The binder, a nanobody, covers a stretch of strands and adjoining loops on a DUF306 domain-containing protein from Steroidobacteraceae. This surface mixes arginines, small polar side chains and hydrophobic residues.

Target sequence: MVTLLAMAACNSNEPRSPTSKGSDEVTFELAGTRWALVQLGDKPVTISEGGREAYIALNSTDGSVVGHAGCNRLSTNYKQSGAQLSFGDLVTTRMYCPDIPTETALLDAMKATAGWRIAGSQLELLNSQQAPVARFEARNL

Starting binder: QVQLVESGGGLVQVGGSLRLSCVVSGSVPRLDLMGWYRQAPGKRREMVADIDLLGFTDYAGSVKGRFTISRDNAKKTSYLQMNNVKPEDTGVYYCRLFSGLDYWGQGTQVTVSS

Predicted structure:
């Protein structure tokens, strides 16, 4: 979805893309943004009461990925070439909680990831058939 | 060998303040996620706060607005500033480093007295 209705939660410190610094349009980079999980496949994600928001964050300095998968912290690496994106082996902590099904689905979506796109404040991960497998919303630092 | 050493625990009065420190020694590839957990007797270890490599922080609801986590990457150290402490903050506080592997400190006792 391309929308100038940029969410109220837009990160005011987000580095600007090739557009001028004075533009009202906020662009988010794949790396350096906290991407909060909002959808897996065609199902919206809701956080269990008392639970933690699932998210990923990509670090362009060393190619690392960190985040929270639902019940567990996750760590991996990524490779990006233009619109192509893949994650390496996913390593998680080993805690149980009610959000394990969401966690499992996110890890599966990350394993299936072959591409990405950003529209406004939203990131979509795409499989090898260019179908969305997960959608995220940018969060403020 | 990687070691996490907590310091700063002890006795503190209700409403008081305490600052915990955790120093990571040894060789680790990166300091992805540093955090603090706590455990009261007979209860499960629970997350208190963590901070990732990009500086994003998360807090348990029970400590939001009272505790602050920070990190100093050059010193390989995380800090937990505990303000306005309450009796329910009593427990053993463990620092944690998640960096592909999960590393835990030995814990430091915090006791909040009335």
């Amino acid at each position: 979805m391309v929308t100038l209705l940029a969410m109220a939660a837009c990160n005011s410190n987000e580095p600007r893309s090739p557009t001028s610094k004075g533009s009202d349009e906020v662009t988010f980079e794949l790396a350096g943004t906290r991407w909060a999980l909002v959808q897996l496949g065609d199902k919206p994600v809701t956080i269990s009461e008392g639970g933690r928001e699932a998210y990923i964050a990509l670090n362009s300095t060393d190619g690392s990925v960190v985040g929270h998968a639902g019940c567990n912290r996750l760590s991996t690496n990524y490779k990006q070439s233009g619109a192509q994106l893949s994650f390496g082996d996913l390593v998680t902590t080993r805690m149980y909680c009610p959000d394990i099904p969401t966690e499992t689905a996110l890890l599966d979506a990350m394993k299936a990831t072959a591409g990405w796109r950003i529209a406004g404040s939203q990131l979509e991960l795409l499989n090898s058939q260019q179908a969305p497998v997960a959608r995220f919303e940018a969060r403020n630092l | 060998q990687v070691q996490l050493v907590e310091s700063g625990g002890g006795l503190v009065q209700v409403g008081g303040s305490l600052r915990l420190s955790c120093v990571v020694s040894g060789s680790v590839p990166r300091l992805d996620l540093m955090g603090w957990y706590r455990q009261a007797p007979g209860k499960r270890r629970e997350m208190v706060a963590d901070i990732d490599l990009l500086g994003f922080t998360d807090y348990a609801g029970s400590v939001k607005g009272r505790f602050t986590i920070s990190r100093d990457n050059a010193k390989k150290t995380s800090y937990l500033q505990m303000n306005n402490v309450k009796p329910e903050d009593t427990g053993v506080y463990y620092c944690r480093l998640f960096s592909g592997l999960d590393y835990w400190g030995q814990g430091t006792q915090v006791t909040v007295s009335s």

Every structure here is modelled, and every verdict on binding comes from computation rather than measurement. Numbering runs sequentially along each chain, not by an antibody scheme. Each mutant is built on and compared with the reference, the best binder so far.

Problem: Binder Arg30, in CDR1, lies against target Ser64 and hydrogen-bonds to Ser75. Tighter or looser predicted binding after p.Arg30Glu?

Solution: Much looser, and the mutant cannot be placed reliably. Shorter and oppositely charged, glutamate probably cannot reproduce arginine's contacts.

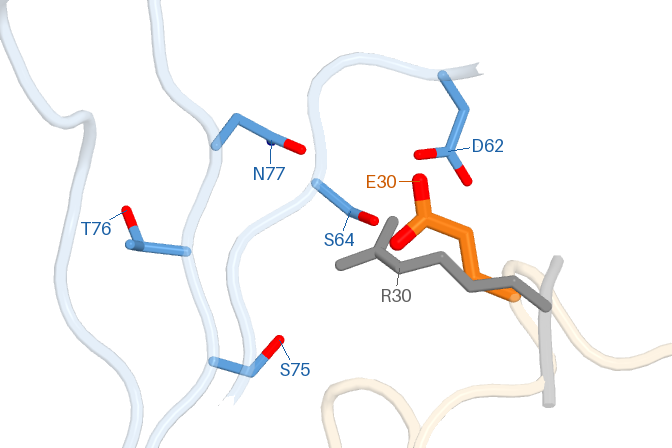
The p.Arg30Glu mutant laid onto the reference pose, with the old side chain gray, the new one orange, and target residues including Ser64 and Ser75 blue. Only one of the repeated predictions is pictured each time, with dashes for its possible hydrogen bonds; the discussion ignores those that don't recur across predictions.

Problem: Say we engineer p.Phe56Leu into CDR2, where phenylalanine rests on target Thr33, Arg34 and Leu141. Gain, loss, or no real change in modelled binding?

Solution: A large loss, leaving the binding mode uncertain. Leucine likely covers this patch less well than a flat ring.

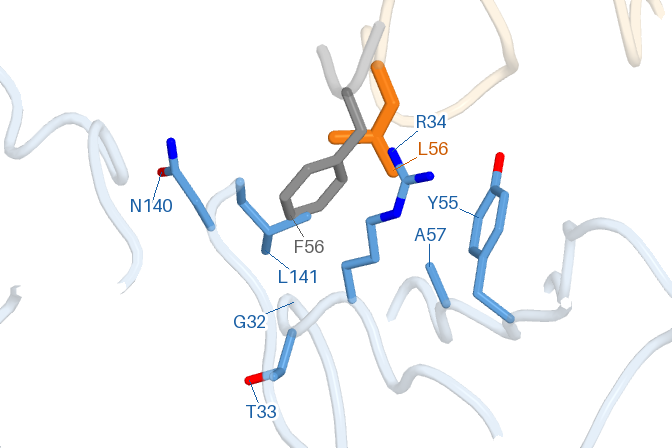
The p.Phe56Leu swap beside target Thr33, Arg34 and Leu141.

Problem: Binder Phe98, in CDR3, spans target Arg73 to Ser75 and Val91 to Thr93. Would p.Phe98Val be considered affinity-maturing?

Solution: No, predicted affinity erodes sharply, and no convincing complex emerges. Valine is presumably too short to bridge strand and loop.

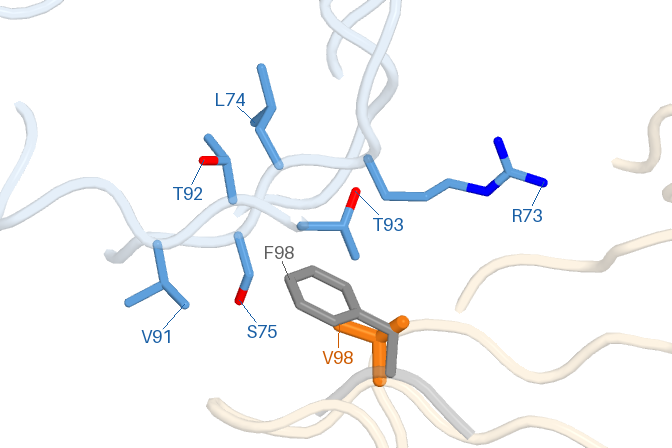
The p.Phe98Val swap near target Arg73, Ser75 and Val91.

Problem: Binder Asp50, in CDR2, forms salt bridges with target Arg52 and Arg73, while binder Phe98 bridges strand and loop. Tighter or looser after p.Asp50Arg with p.Phe98Trp?

Solution: Far looser in the prediction, with no dependable placement. Repulsion between arginines or crowding by tryptophan could be responsible; the pair cannot tell us which.

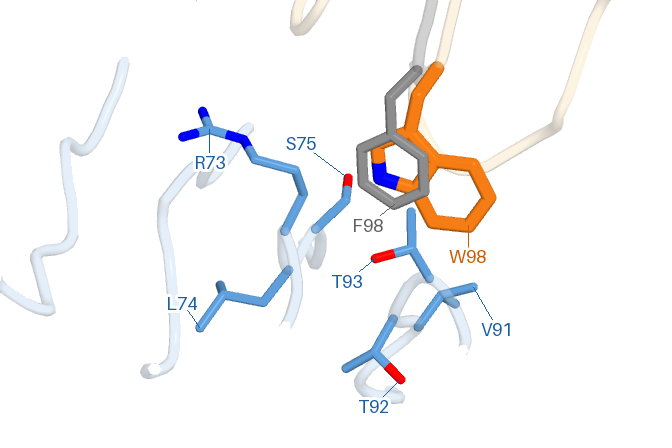
The p.Phe98Trp swap near target Arg73, Val91 and Thr93.

Problem: Binder Asp58, in CDR2, pairs with the charges of target Arg34 and Arg52 and lies against the latter. Say we introduce p.Asp58Ser: gain, loss, or no real change?

Solution: A large predicted loss, with the interface unresolved. Serine may be too small to keep hold of target Arg52.

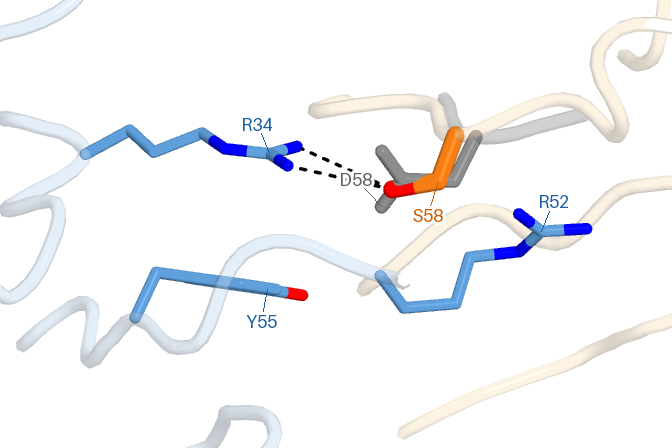
The p.Asp58Ser swap beside target Arg34, Arg52 and Tyr55.

Problem: Binder Leu53, in CDR2, only grazes target Asn59, Asp62 and Ser64. Would p.Leu53Gln mature affinity?

Solution: Yes, predicted affinity rises greatly, and this mutant becomes the reference. Gln53 hydrogen-bonds to target Ser64 and meets Asn59 and Val66, while binder Leu33 also reaches that valine. In this background, an amide seems to suit the polar edge better.

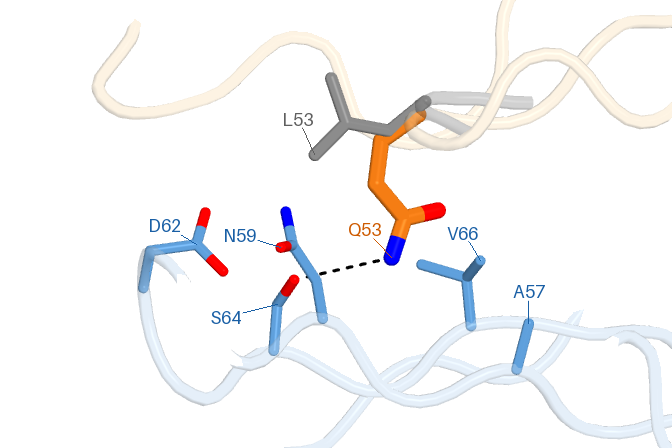
The p.Leu53Gln swap among target Asn59, Ser64 and Val66.

Problem: Binder Phe56 now sits against target Gly32, Thr33 and Arg34. Tighter or looser after p.Phe56Leu in this setting?

Solution: Predicted binding is again far looser, without a trustworthy pose. Binder Gln53 apparently cannot make up for the missing ring.

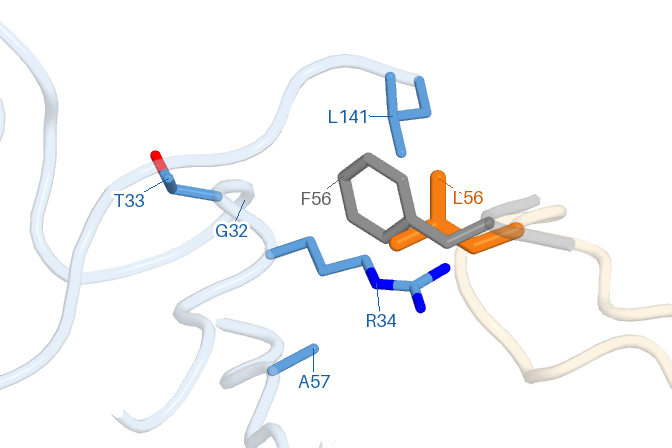
The p.Phe56Leu swap beside target Gly32, Thr33 and Arg34.

Problem: Binder Leu33, in CDR1, touches target Val66 and Arg73, and binder Asp58 bridges to target Arg34 and Arg52. Say we combine p.Leu33Phe and p.Asp58Tyr: gain, loss, or no real change?

Solution: A large computed gain, and both swaps join the reference. Phe33 keeps leucine's partners and adds target Tyr55 and Gly67. Tyr58 gives up the salt bridges but leans on target Arg52. Binder Arg30 gains a hydrogen bond to the target Val65 backbone, while binder Leu54 leaves target Gly32. Broader aromatic packing may explain the gain, though this mutant isolates neither swap.

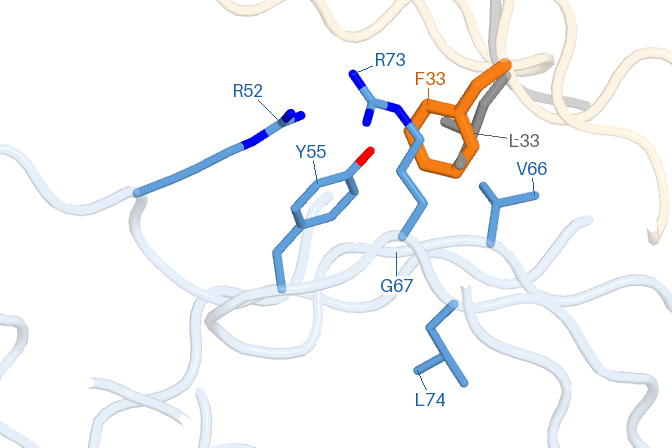
The p.Leu33Phe swap among target Tyr55, Val66, Gly67 and Arg73.

Problem: Binder Asp52, in CDR2, hydrogen-bonds to target Tyr55 and touches Val66; binder Gly100, in CDR3, skims target Val91. Would p.Asp52Tyr with p.Gly100Ala count as affinity-maturing?

Solution: No, expected affinity falls steeply, and the docking is uncertain. Tyrosine may be too bulky here, but alanine could also strain its loop.

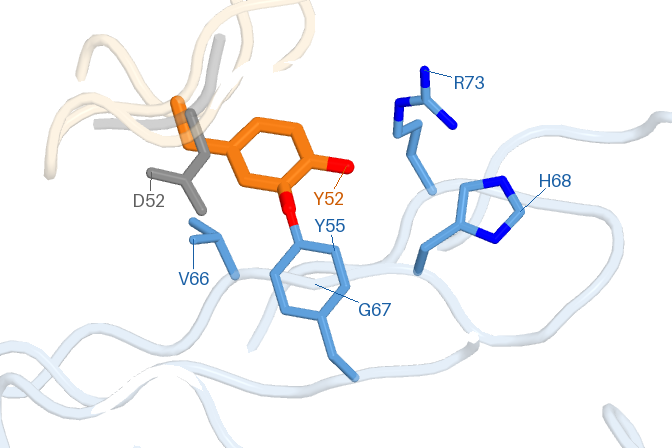
The p.Asp52Tyr swap near target Tyr55, Val66 and His68.

Problem: Binder Phe56 currently covers target Thr33, Arg34 and Ala57. Tighter or looser modelled binding after p.Phe56Glu?

Solution: Much looser. Glu56 retains only target Arg34. Binder Arg30 and Tyr37 lose hydrogen bonds to target Val65 and Arg73, respectively, and binder Phe33 parts from target Tyr55. A complementary charge seems a poor substitute for the ring's broad surface.

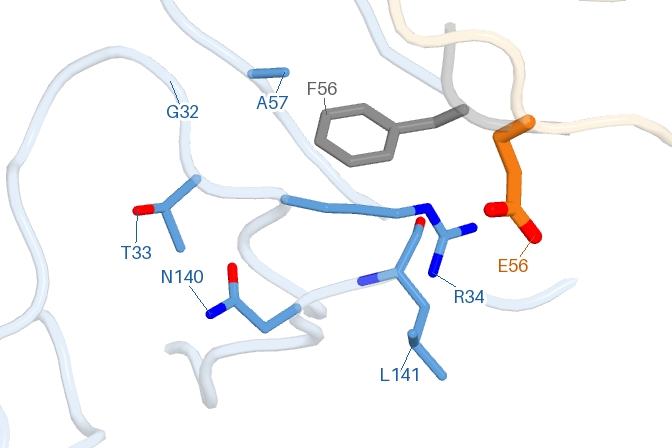
The p.Phe56Glu swap beside target Thr33, Arg34 and Ala57.

Problem: Binder Phe98 contacts target Arg73, Ser75 and Val91 to Thr93, and binder Gly100 brushes that valine. Say we make p.Phe98Thr and p.Gly100Asn: gain, loss, or no real change?

Solution: A predicted loss. Thr98 touches and hydrogen-bonds to target Arg73 alone, and Asn100 finds no lasting partner. Binder Arg96 moves against target Arg73, binder Arg30 releases target Ser64 and Ser75, and binder Phe33 leaves target Tyr55. Uncovering the target loop is a plausible cause, although either swap could contribute.

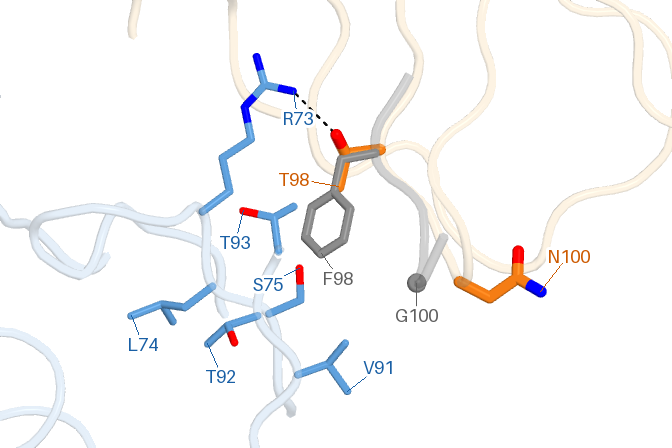
The p.Phe98Thr and p.Gly100Asn swaps near target Arg73, Val91 and Thr93.

Problem: Binder Gln53 hydrogen-bonds to target Ser64 and rests on Val66. Would the reversal p.Gln53Leu mature affinity?

Solution: No, predicted affinity stays about flat, and the reference keeps glutamine. Leu53 makes only glancing contact, binder Phe56 gains target Asn140, and binder Phe33 loses target Tyr55. Glutamine's earlier advantage may depend on background; the contacts do not explain why.

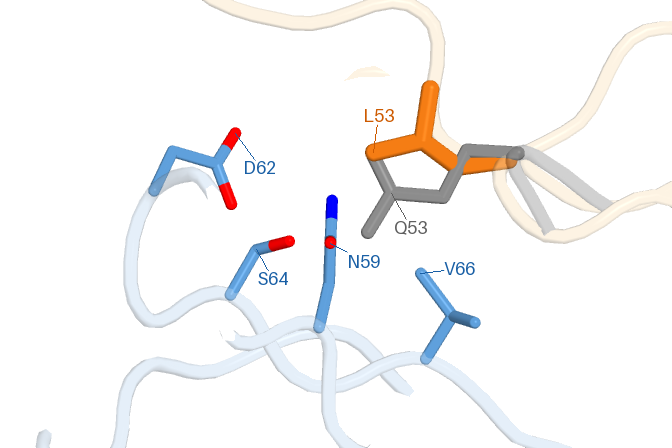
The p.Gln53Leu swap among target Asn59, Asp62, Ser64 and Val66.

Problem: Binder Asp50 pairs with target Arg52 and Arg73, and binder Phe98 still covers target Arg73, Ser75 and the neighboring loop. Tighter or looser after p.Asp50Gln with p.Phe98Asp?

Solution: Far looser, as computed. Gln50 hydrogen-bonds to target Arg73 and Asp98 forms a salt bridge with it, but both positions lose their other partners. Binder Arg30 also loses target Ser75, and binder Phe33 loses target Tyr55. The new charge pair probably cannot repay the lost bridges and packing.

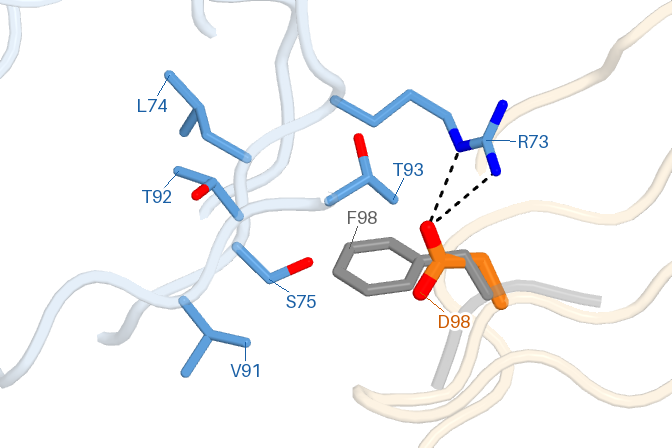
The p.Phe98Asp swap near target Arg73, Ser75 and Thr92.

Problem: Binder Arg96, in CDR3, sits close to target Arg73. Say we engineer in p.Arg96Phe: gain, loss, or no real change?

Solution: A predicted gain, making this mutant the reference. Phe96 settles against target Arg73, likely replacing charge repulsion with favorable packing. That appears to outweigh binder Arg30 and Phe98 losing target Ser75, and binder Phe33 losing target Tyr55.

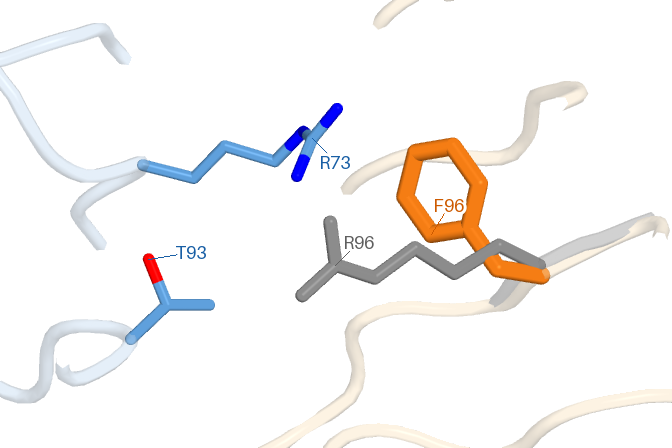
The p.Arg96Phe swap beside target Arg73 and Thr93.

Problem: Binder Asp102, in CDR3, scarcely reaches target Thr93. Would p.Asp102Gly be an affinity-maturing change?

Solution: No, modelled affinity is essentially level, and the reference stands. Gly102 makes no persistent contact, suggesting that aspartate contributes little here.

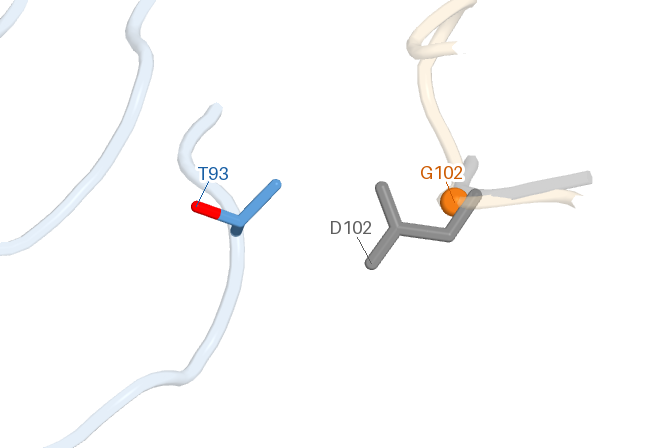
The p.Asp102Gly swap beside target Thr93.

Problem: Binder Tyr58 leans on target Arg52. Tighter or looser predicted binding after p.Tyr58Asp?

Solution: Neither, really, so tyrosine stays. Asp58 lies against target Arg52 and restores salt bridges to it and Arg34. Binder Tyr37 and Met47 gain packing against target Arg73 and Arg52, respectively, while binder Phe56 loses target Asn140. The tie suggests that p.Leu33Phe drives the earlier paired gain, although the background has since changed.

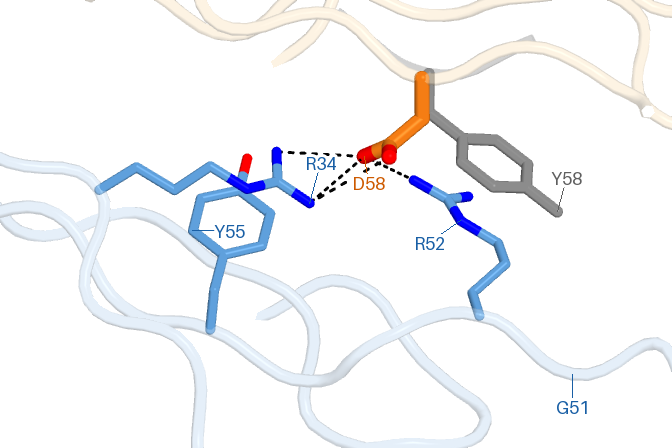
The p.Tyr58Asp swap beside target Arg34, Arg52 and Tyr55.

The best design carries p.Leu33Phe, p.Leu53Gln, p.Asp58Tyr and p.Arg96Phe. It has a confidently modelled interface and is predicted to bind far better than the start.

Final binder: QVQLVESGGGLVQVGGSLRLSCVVSGSVPRLDFMGWYRQAPGKRREMVADIDQLGFTYYAGSVKGRFTISRDNAKKTSYLQMNNVKPEDTGVYYCFLFSGLDYWGQGTQVTVSS

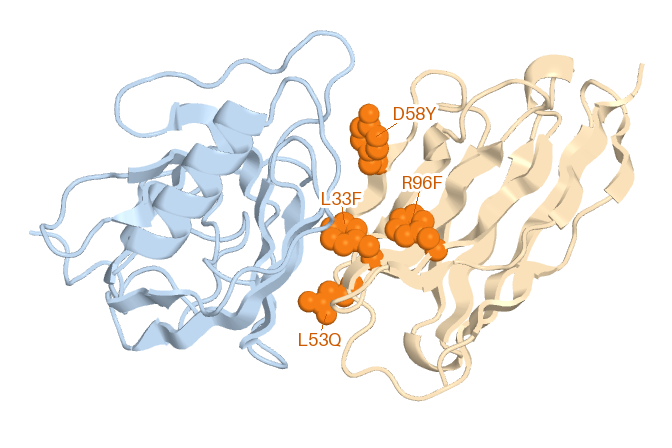
The whole final complex, with the target pale blue, the binder pale orange, and side chains that differ from the start as orange spheres.

Against this target, the predictions favor aromatic rings around target Arg73, supplied by binder Phe33, Phe96 and Phe98, the last also covering the target loop from Val91 to Thr93. They favor another phenylalanine at binder position 56, over target Thr33 and Arg34.

They also favor keeping the binder's polar anchors: Arg30 for hydrogen bonds along the strands, Asp50 for salt bridges to target Arg52 and Arg73, and Asp52 for its bond to target Tyr55, though both aspartates are tested only in paired swaps. Binder position 58 accepts aspartate or tyrosine against target Arg52, and glutamine at binder position 53 matches or beats leucine, depending on background.

In the binder, the predictions argue against smaller or acidic side chains at 56 and 98, glutamate at 30, serine at 58, and positive charge facing target Arg73.